# Fitting a nanobody to a RinA family regulator

A leucine on a helix near the target's N-terminus meets all three binding loops of the starting nanobody, at a site otherwise rich in charged residues. The target is a RinA family phage transcriptional regulator from Limosilactobacillus.

Target sequence: MRKEVKSLVIVILKDYPSIDKKLKSRKFELMHPLHKRDENVGGGRAINRPWTYYDDMLITIDQDRYMHRLKREKEAIDLALQDAGDCTQKIIKECYFNPNHKTIKNLVATGDIWCSTTKAYKLRDQFIVDVAKKLDLDVF

Starting nanobody: QVQLVESGGGLVQPRGSLRLSCAASGFISGIYAISWYRQAPGKEREMVSTIYFIGSETNYSDSVKGRFTISRDNAKNTVYLHMNSLKPEDTAVYYCNALLMGRSPWGQGTQVTVSS

Here is the predicted structure of the unmutated complex.
């Protein structure tokens, strides 16, 4: 797997707990945009659109695409978690979702997971591949 | 949806410097990362450096660490590769690649030639 894809998925996993909050914040911004209205709106011609109107429209389209990306990230991780066994879920939750970002070695040493360190790394890496494929990233 | 245009390549003497540009257009909010790759004649394309747009990380191949720096200008939607201490072995076509969902586009490439 390409190193940049693996590193990217890890960043996405660490951001996963924040996605719902980000989606709510972006939805509010799109519903209540802080747009400057042209001073001519009250007395201007209906057929003349100011140049700022086109800029605002482009920003709104780009923000919609950003929300779509976040939704796909959340869906990909949720589906990969549903497909994963209990050990894998624990690894991902404790290593990436928990702000403390525990290590696999710590989870094995404390008995929080019941698999060997070697198997735990394989399960983690397979989950990363599964998420990357669900995001349709260029994995190889 | 995303287009990449490389520029700034050319002929340079050993131990010289050069700055490559990768200008991105289109659906730029979908870009996760931009990578520079290079390909010398008869060799496979290899990763040189990556800059991530989520987070603040950069990454370098061992062959360029300490000599090359990747950076971005968000106002211009452009990624730069600052190449210092250039060697004849750095001679290649340099490509940028945008990592996003679905197809990950490549630029057309820019030639860098370090004279011996």
């Amino acid at each position: 797997m390409r190193k940049e894809v693996k590193s990217l998925v890890i960043v996405i996993l660490k951001d996963y707990p924040s996605i719902d909050k980000k989606l709510k914040s972006r939805k509010f911004e799109l519903m209540h945009p802080l747009h400057k209205r042209d001073e001519n709106v009250g007395g201007g011609r209906a057929i003349n659109r100011p140049w700022t109107y086109y800029d605002d429209m482009l920003i709104t389209i780009d923000q919609d695409r950003y929300m779509h990306r976040l939704k796909r990230e959340k869906e990909a991780i949720d589906l990969a978690l549903q497909d994963a066994g209990d050990c894998t879920q624990k690894i991902i939750k404790e290593c990436y979702f928990n702000p403390n970002h525990k290590t696999i070695k710590n989870l094995v040493a404390t008995g929080d997971i019941w698999c060997s360190t070697t198997k735990a790394y394989k399960l983690r890496d397979q989950f990363i591949v599964d998420v990357a494929k669900k995001l349709d990233l260029d994995v190889f | 949806q995303v287009q990449l245009v490389e520029s700034g390549g050319g002929l340079v003497q050993p131990r010289g410097s050069l700055r490559l540009s990768c200008a991105a257009s289109g659906f730029i909010s979908g870009i996760y990362a931009i990578s520079w790759y290079r390909q010398a004649p008869g060799k496979e394309r290899e990763m040189v450096s990556t800059i991530y747009f989520i987070g603040s990380e950069t990454n370098y191949s061992d062959s360029v660490k300490g000599r090359f720096t990747i950076s971005r200008d968000n106002a211009k939607n452009t990624v730069y590769l600052h190449m210092n201490s250039l060697k004849p072995e750095d001679t290649a076509v340099y490509y940028c690649n945008a990592l996003l969902m679905g197809r990950s586009p490549w630029g057309q490439g820019t030639q860098v030639t370090v004279s011996s």

Every structure and binding effect here is computed, with nothing measured experimentally. Numbering is sequential along each chain, without an antibody scheme, and that target leucine is Leu8. Each trial replaces nanobody residues in the baseline, the best design so far.

## Trial 1: Aspartate in place of Gly30, phenylalanine in place of Tyr52

In CDR1, Gly30 grazes target Arg69. In CDR2, Tyr52 contacts target Glu4, Ser7 and Leu8, hydrogen-bonding to Glu4's backbone. Do these replacements loosen the hold?

Prediction: No, it becomes much firmer, and both enter the baseline. Phe52 keeps the packing without the hydrogen bond, and Asp30 forms a salt bridge with target Arg65. Charge pairing may help, though either replacement could be responsible.

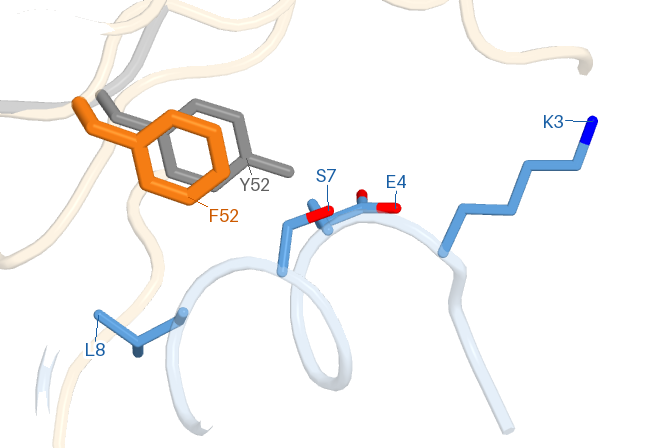
Phenylalanine (orange) in place of Tyr52 (gray), beside target Glu4, Ser7 and Leu8 (blue). Dashes in these pictures mark polar contacts in a single prediction; the description keeps to bonds found in a majority of the models.

## Trial 2: Arginine in place of Tyr32, leucine in place of Phe52

CDR1's Tyr32 lies against target Leu8, Ile12, Arg69 and Leu137 and hydrogen-bonds to Glu73. Phe52 covers target Glu4, Ser7 and Leu8. Is the change favourable for binding?

Prediction: Strongly unfavourable. Arg32 pairs with target Glu73, but the nanobody shifts, with Leu52 now on target Val11 and Asp15. A salt bridge apparently cannot repay the lost packing.

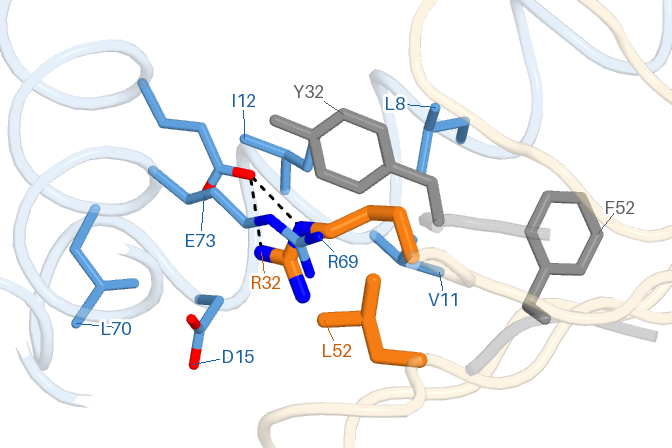
Arg32 and Leu52 replacements, with target Leu8, Val11, Asp15 and Glu73.

## Trial 3: Valine in place of Tyr32, leucine in place of Thr50

Tyr32 spans target Leu8 and Glu73, while CDR2's Thr50 skims target Glu4. What happens to binding?

Prediction: It falls sharply. No reliable bound arrangement emerges, so contacts cannot tell us why.

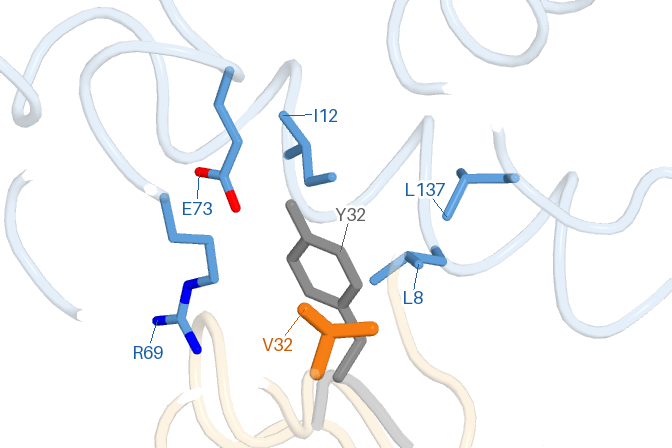
Valine in place of Tyr32, with target Leu8, Arg69 and Glu73.

## Trial 4: Tryptophan in place of Tyr32, histidine in place of Phe52

Both existing rings touch target Leu8. Do different rings weaken the hold?

Prediction: Yes, greatly. Trp32 keeps tyrosine's contacts and adds target Leu135, while His52 hydrogen-bonds to target Ser7. However, binder Asn97 loses its bond to target Arg2, so the new rings may unsettle the wider fit.

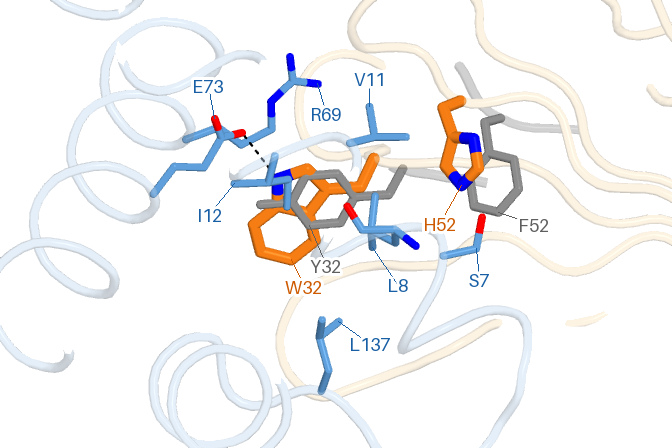
Trp32 and His52 replacements, with target Ser7, Leu8 and Glu73.

## Trial 5: Leucine in place of Tyr32, asparagine in place of Gly55

Tyr32 packs broadly and bonds to target Glu73; CDR2's Gly55 hardly reaches target Val11. Is this pair favourable or unfavourable?

Prediction: Favourable, and both are carried forward. Leu32 touches only target Leu8 and Arg69, while Asn55 and Phe52 settle against target Val11. Better seating on that helix may outweigh the lost hydrogen bond.

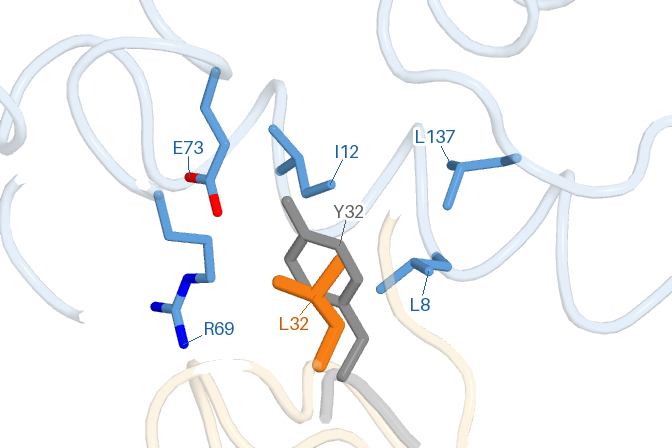
Leucine in place of Tyr32, with target Leu8, Arg69 and Glu73.

## Trial 6: Tryptophan in place of Ile31, tyrosine in place of Met101

CDR1's Ile31 brushes target Arg69; CDR3's Met101 rests against target Arg69, Arg72, Glu73 and Leu135. How does binding respond?

Prediction: It drops steeply. Trp31 finds no stable partner. Tyr101 hydrogen-bonds to target Glu73, but binder Ser29 loses its backbone bond to target Arg69. The added bulk may displace CDR1.

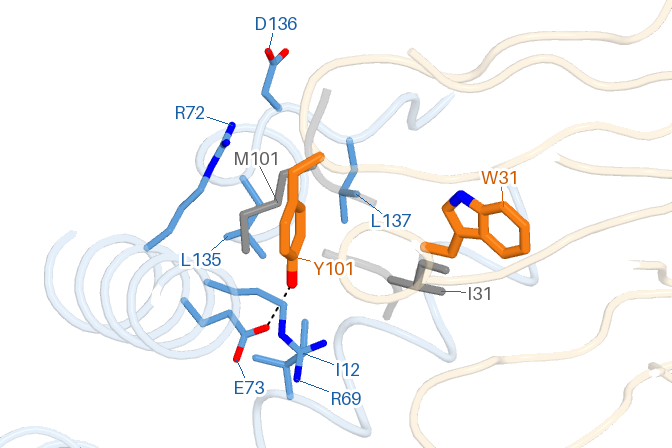
Tyr101 and Trp31 replacements, with target Arg69, Glu73 and Leu135.

## Trial 7: Isoleucine in place of Leu99, threonine in place of Leu100

In CDR3, Leu99 contacts target Glu4 and Leu8, and Leu100 skims target Asp136 and Leu137. Is the hold reduced?

Prediction: No, it tightens, and both join the baseline. Ile99 spans target Leu8 and Phe140, while Thr100 stays peripheral. Binder Ser104 now reaches target Phe140 and hydrogen-bonds to Arg2, suggesting a better-seated loop.

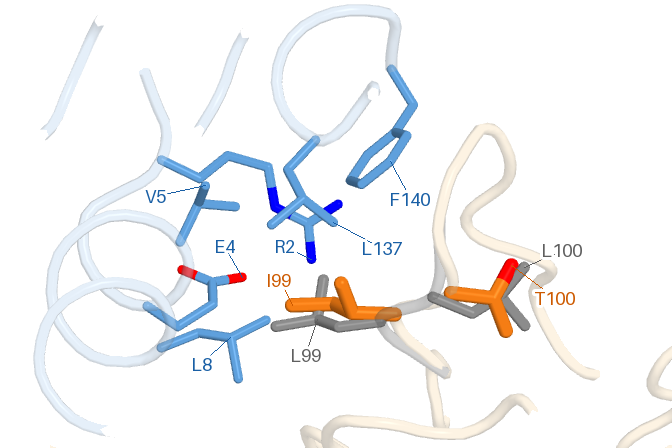
Ile99 and Thr100 replacements, with target Arg2, Leu8 and Phe140.

## Trial 8: Tyrosine in place of Phe27, valine in place of Ile99

CDR1's Phe27 leans on target Arg65, and Ile99 on target Leu8 and Phe140. Does the change help or hinder binding?

Prediction: Neither; it looks neutral, and the baseline stays. Both replacements keep the same partners, probably because their shapes change little.

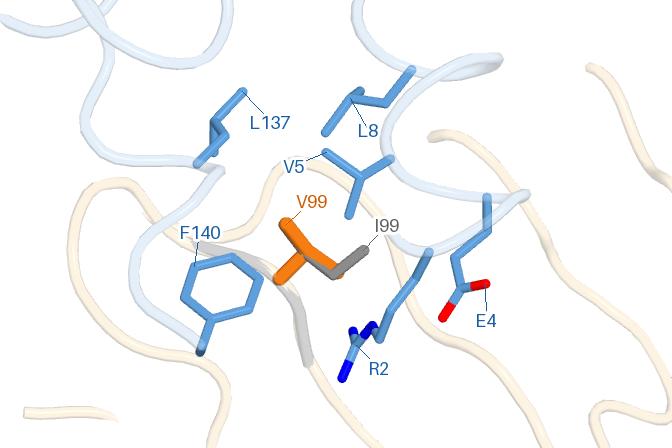
Valine in place of Ile99, with target Leu8 and Phe140.

## Trial 9: Asparagine in place of Ser29, valine in place of Leu32

CDR1's Ser29 touches target Arg65 and Tyr66, its backbone bonding to Arg69. Leu32 contacts target Leu8 and Arg69. What becomes of binding?

Prediction: It decreases greatly. Asn29 loses target Arg65. Val32 keeps its partners, but being shorter may fill the space less well.

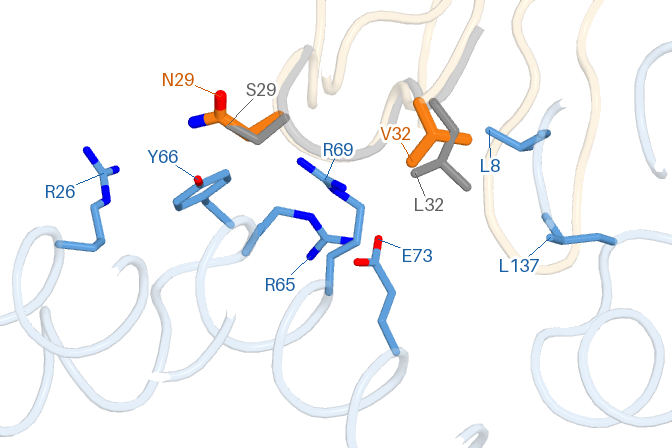
Val32 and Asn29 replacements, with target Leu8, Arg65 and Arg69.

## Trial 10: Valine in place of Leu32, phenylalanine in place of Ile54

Leu32 bridges target Leu8 and Arg69; CDR2's Ile54 meets target Val11, Ile12 and Asp15. Does the grip suffer?

Prediction: Yes, severely. Phe54 trades target Asp15 for Leu8, and binder Asn55 and Ile99 lose target Val11 and Phe140, respectively. Valine at 32 is a recurring suspect, though never tested alone.

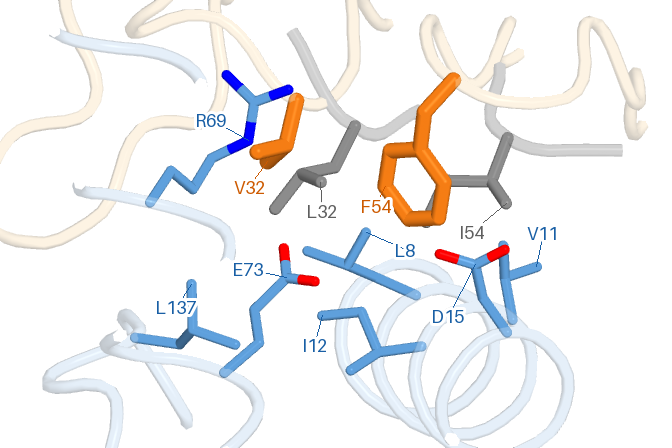
Phe54 and Val32 replacements, with target Leu8, Val11 and Ile12.

## Trial 11: Valine in place of Phe52, leucine in place of Ile99

Phe52 covers target Ser7, Leu8 and Val11; Ile99 touches target Leu8 and Phe140. Is this exchange favourable?

Prediction: Unfavourable. Val52 loses target Ser7, while Leu99 leaves target Phe140 for Glu4 and Val5. Binder Ser104 also lets go, so both loops may contribute.

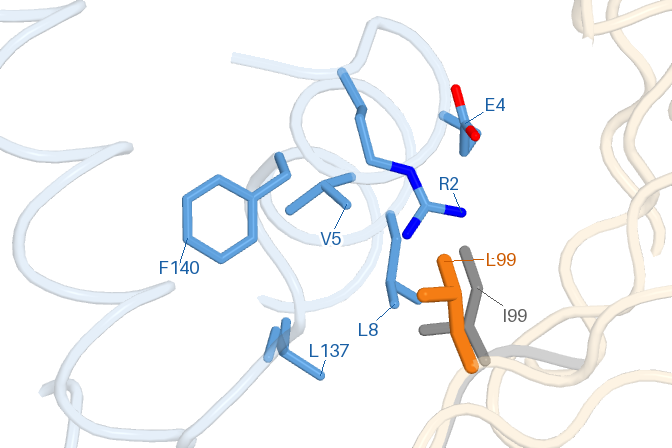
Leucine in place of Ile99, with target Glu4, Val5 and Phe140.

## Trial 12: Tyrosine in place of Phe27, leucine in place of Phe52

Phe27 meets target Arg65, and Phe52 target Ser7, Leu8 and Val11. What does binding do?

Prediction: It decreases. Tyr27 keeps its partner, but Leu52 loses target Val11. Since Tyr27 appeared in a neutral pair earlier, losing the ring at 52 is the likelier cause.

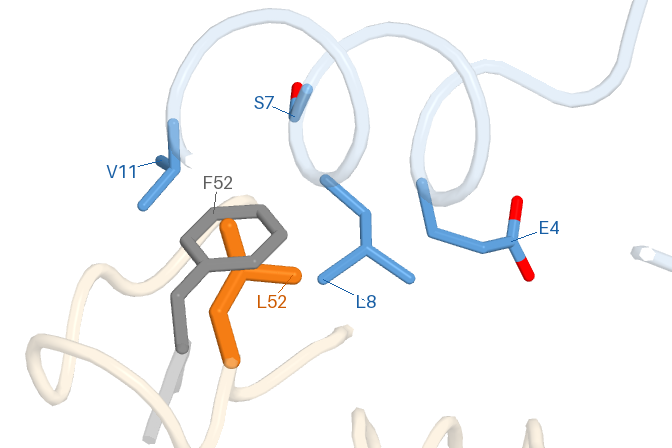
Leucine in place of Phe52, with target Ser7, Leu8 and Val11.

## Trial 13: Isoleucine in place of Leu32, valine in place of Asn55

Leu32 sits against target Leu8 and Arg69, and Asn55 against target Val11. Does the hold slacken?

Prediction: Yes, greatly. Those contacts survive, but binder Ser29 loses target Tyr66 and its bond to Arg69. Isoleucine, like valine, branches next to the backbone, which may suit position 32 poorly.

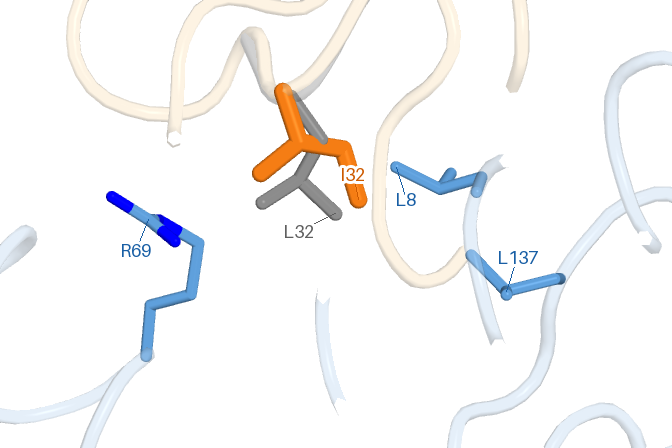
Isoleucine in place of Leu32, old binder overlaid on the new pose, with target Leu8, Arg69 and Leu137.

## Trial 14: Arginine in place of Gly102, phenylalanine in place of Arg103

In CDR3, Gly102 bonds backbone to backbone with target Asp136, and Arg103 grazes target Phe140. Is the pair favourable or unfavourable?

Prediction: Neither, so the baseline stands. Phe103 remains marginal. Arg102 keeps the backbone bond and adds a salt bridge to target Asp136, perhaps offset by repulsion from target Arg72.

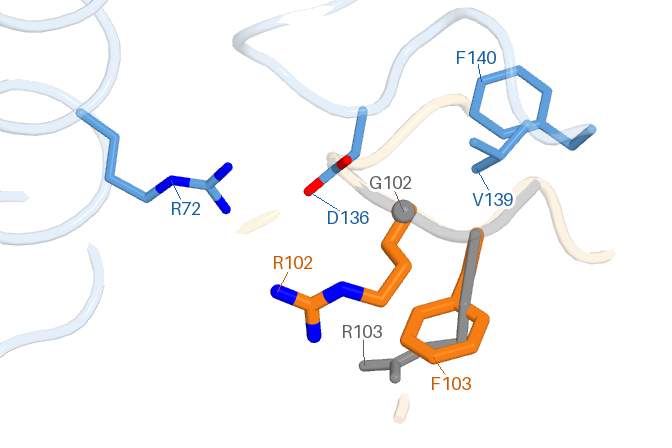
Arg102 and Phe103 replacements, with target Arg72, Asp136 and Phe140.

## Trial 15: Glutamine in place of Ile31, methionine in place of Glu57

Ile31 scarcely meets target Arg69, and CDR2's Glu57 only skims target Val11. What happens to binding?

Prediction: It declines. Gln31 stays peripheral, Met57 rests on target Val11, and binder Ile99 loses target Phe140. These mixed changes offer no clear explanation.

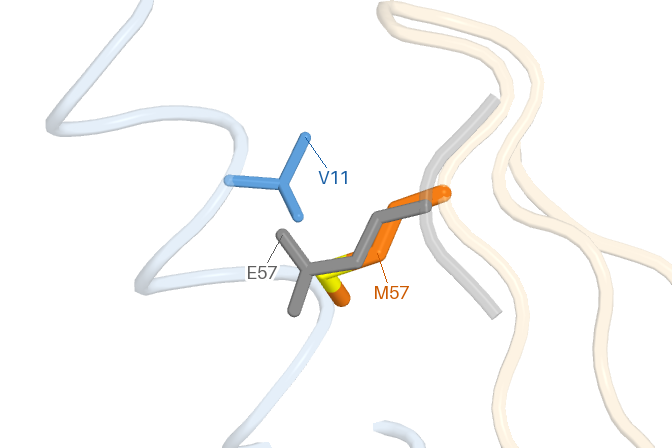
Methionine in place of Glu57, with target Val11.

## Trial 16: Tryptophan in place of Phe27, histidine in place of Ile31

Phe27 contacts target Arg65, while Ile31 brushes target Arg69. Is the hold weakened?

Prediction: Yes, it weakens. His31 remains marginal, and Trp27 spreads across target Leu58, Ile61, Asp62 and Arg65. The added contacts do not explain the loss.

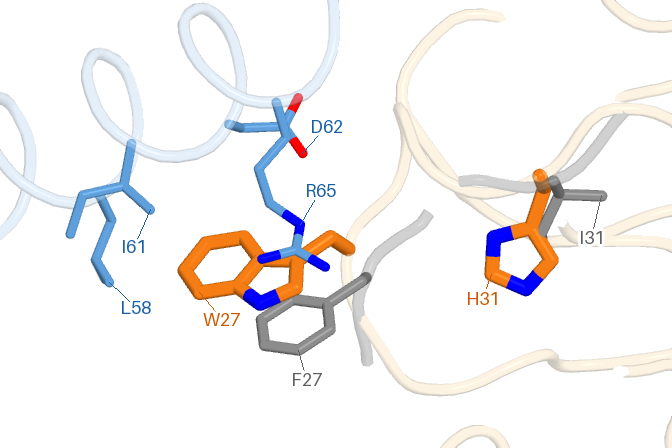
Trp27 and His31 replacements, with target Leu58, Ile61, Asp62 and Arg65.

## Trial 17: Glycine in place of Ser35, asparagine in place of Thr50

Ser35 in CDR1 and Thr50 in CDR2 both lie just within reach of target Glu4. Is replacing them helpful or harmful?

Prediction: It looks neutral, and neither is kept. Gly35 makes no lasting contact and Asn50 only grazes that glutamate, so probably little is at stake.

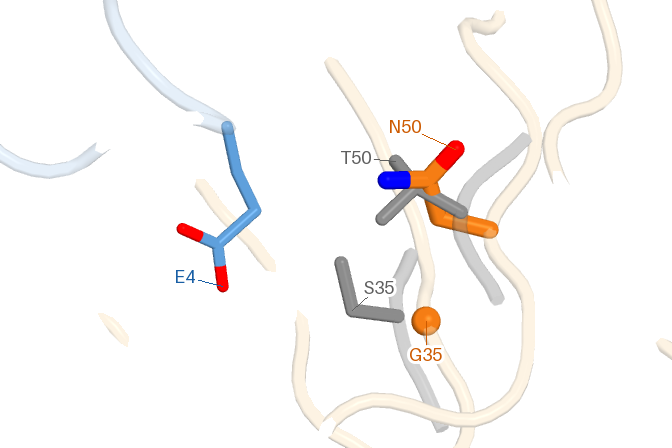
Asn50 and Gly35 replacements, with target Glu4.

## Trial 18: Arginine in place of Ser29, asparagine in place of Leu32

Ser29 engages target Arg65, Tyr66 and Arg69; Leu32 touches target Leu8 and Arg69. How does binding fare?

Prediction: It decreases. Arg29 keeps its contacts but approaches target Arg26, while Asn32 trades packing against target Arg69 for a hydrogen bond to Glu73. Repulsion and lost nonpolar contact may both count.

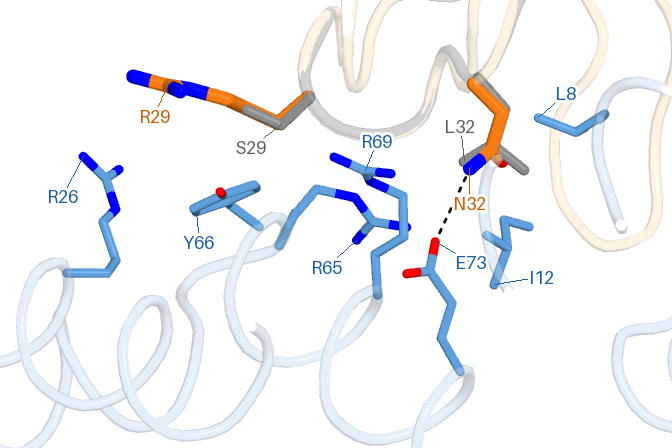
Arg29 and Asn32 replacements, with target Arg26, Arg69 and Glu73.

## What does this target want?

The best design is the baseline from trial 7, predicted to bind far better than the start. It carries Asp30, Leu32, Phe52, Asn55, Ile99 and Thr100.

Final nanobody: QVQLVESGGGLVQPRGSLRLSCAASGFISDILAISWYRQAPGKEREMVSTIFFINSETNYSDSVKGRFTISRDNAKNTVYLHMNSLKPEDTAVYYCNAITMGRSPWGQGTQVTVSS

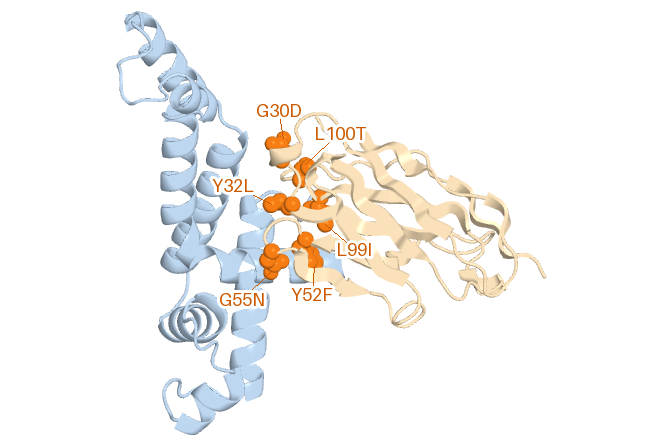
The final complex, target pale blue and binder pale orange, with side chains that differ from the start as orange spheres.

The predictions favour nonpolar side chains around target Leu8: leucine at binder position 32, phenylalanine at 52, and isoleucine or valine at 99, reaching target Phe140. Binder Ile54 and Asn55 extend this cover over target Val11, while Met101 lies against target Arg69, Arg72 and Leu135.

Around that core, the favoured design pairs Asp30 with target Arg65. The backbones of binder Ser29 and Gly102 bond to target Arg69 and Asp136, respectively, and binder Tyr37, Asn97 and Ser104 hydrogen-bond to target Arg2.

Because replacements come in pairs, individual blame is an inference. Still, the predictions disfavour valine, isoleucine, tryptophan, arginine or asparagine at binder position 32, smaller side chains at 52, and the replacements tried at 31. They favour preserving the fit of all three loops over adding one bond or a larger ring.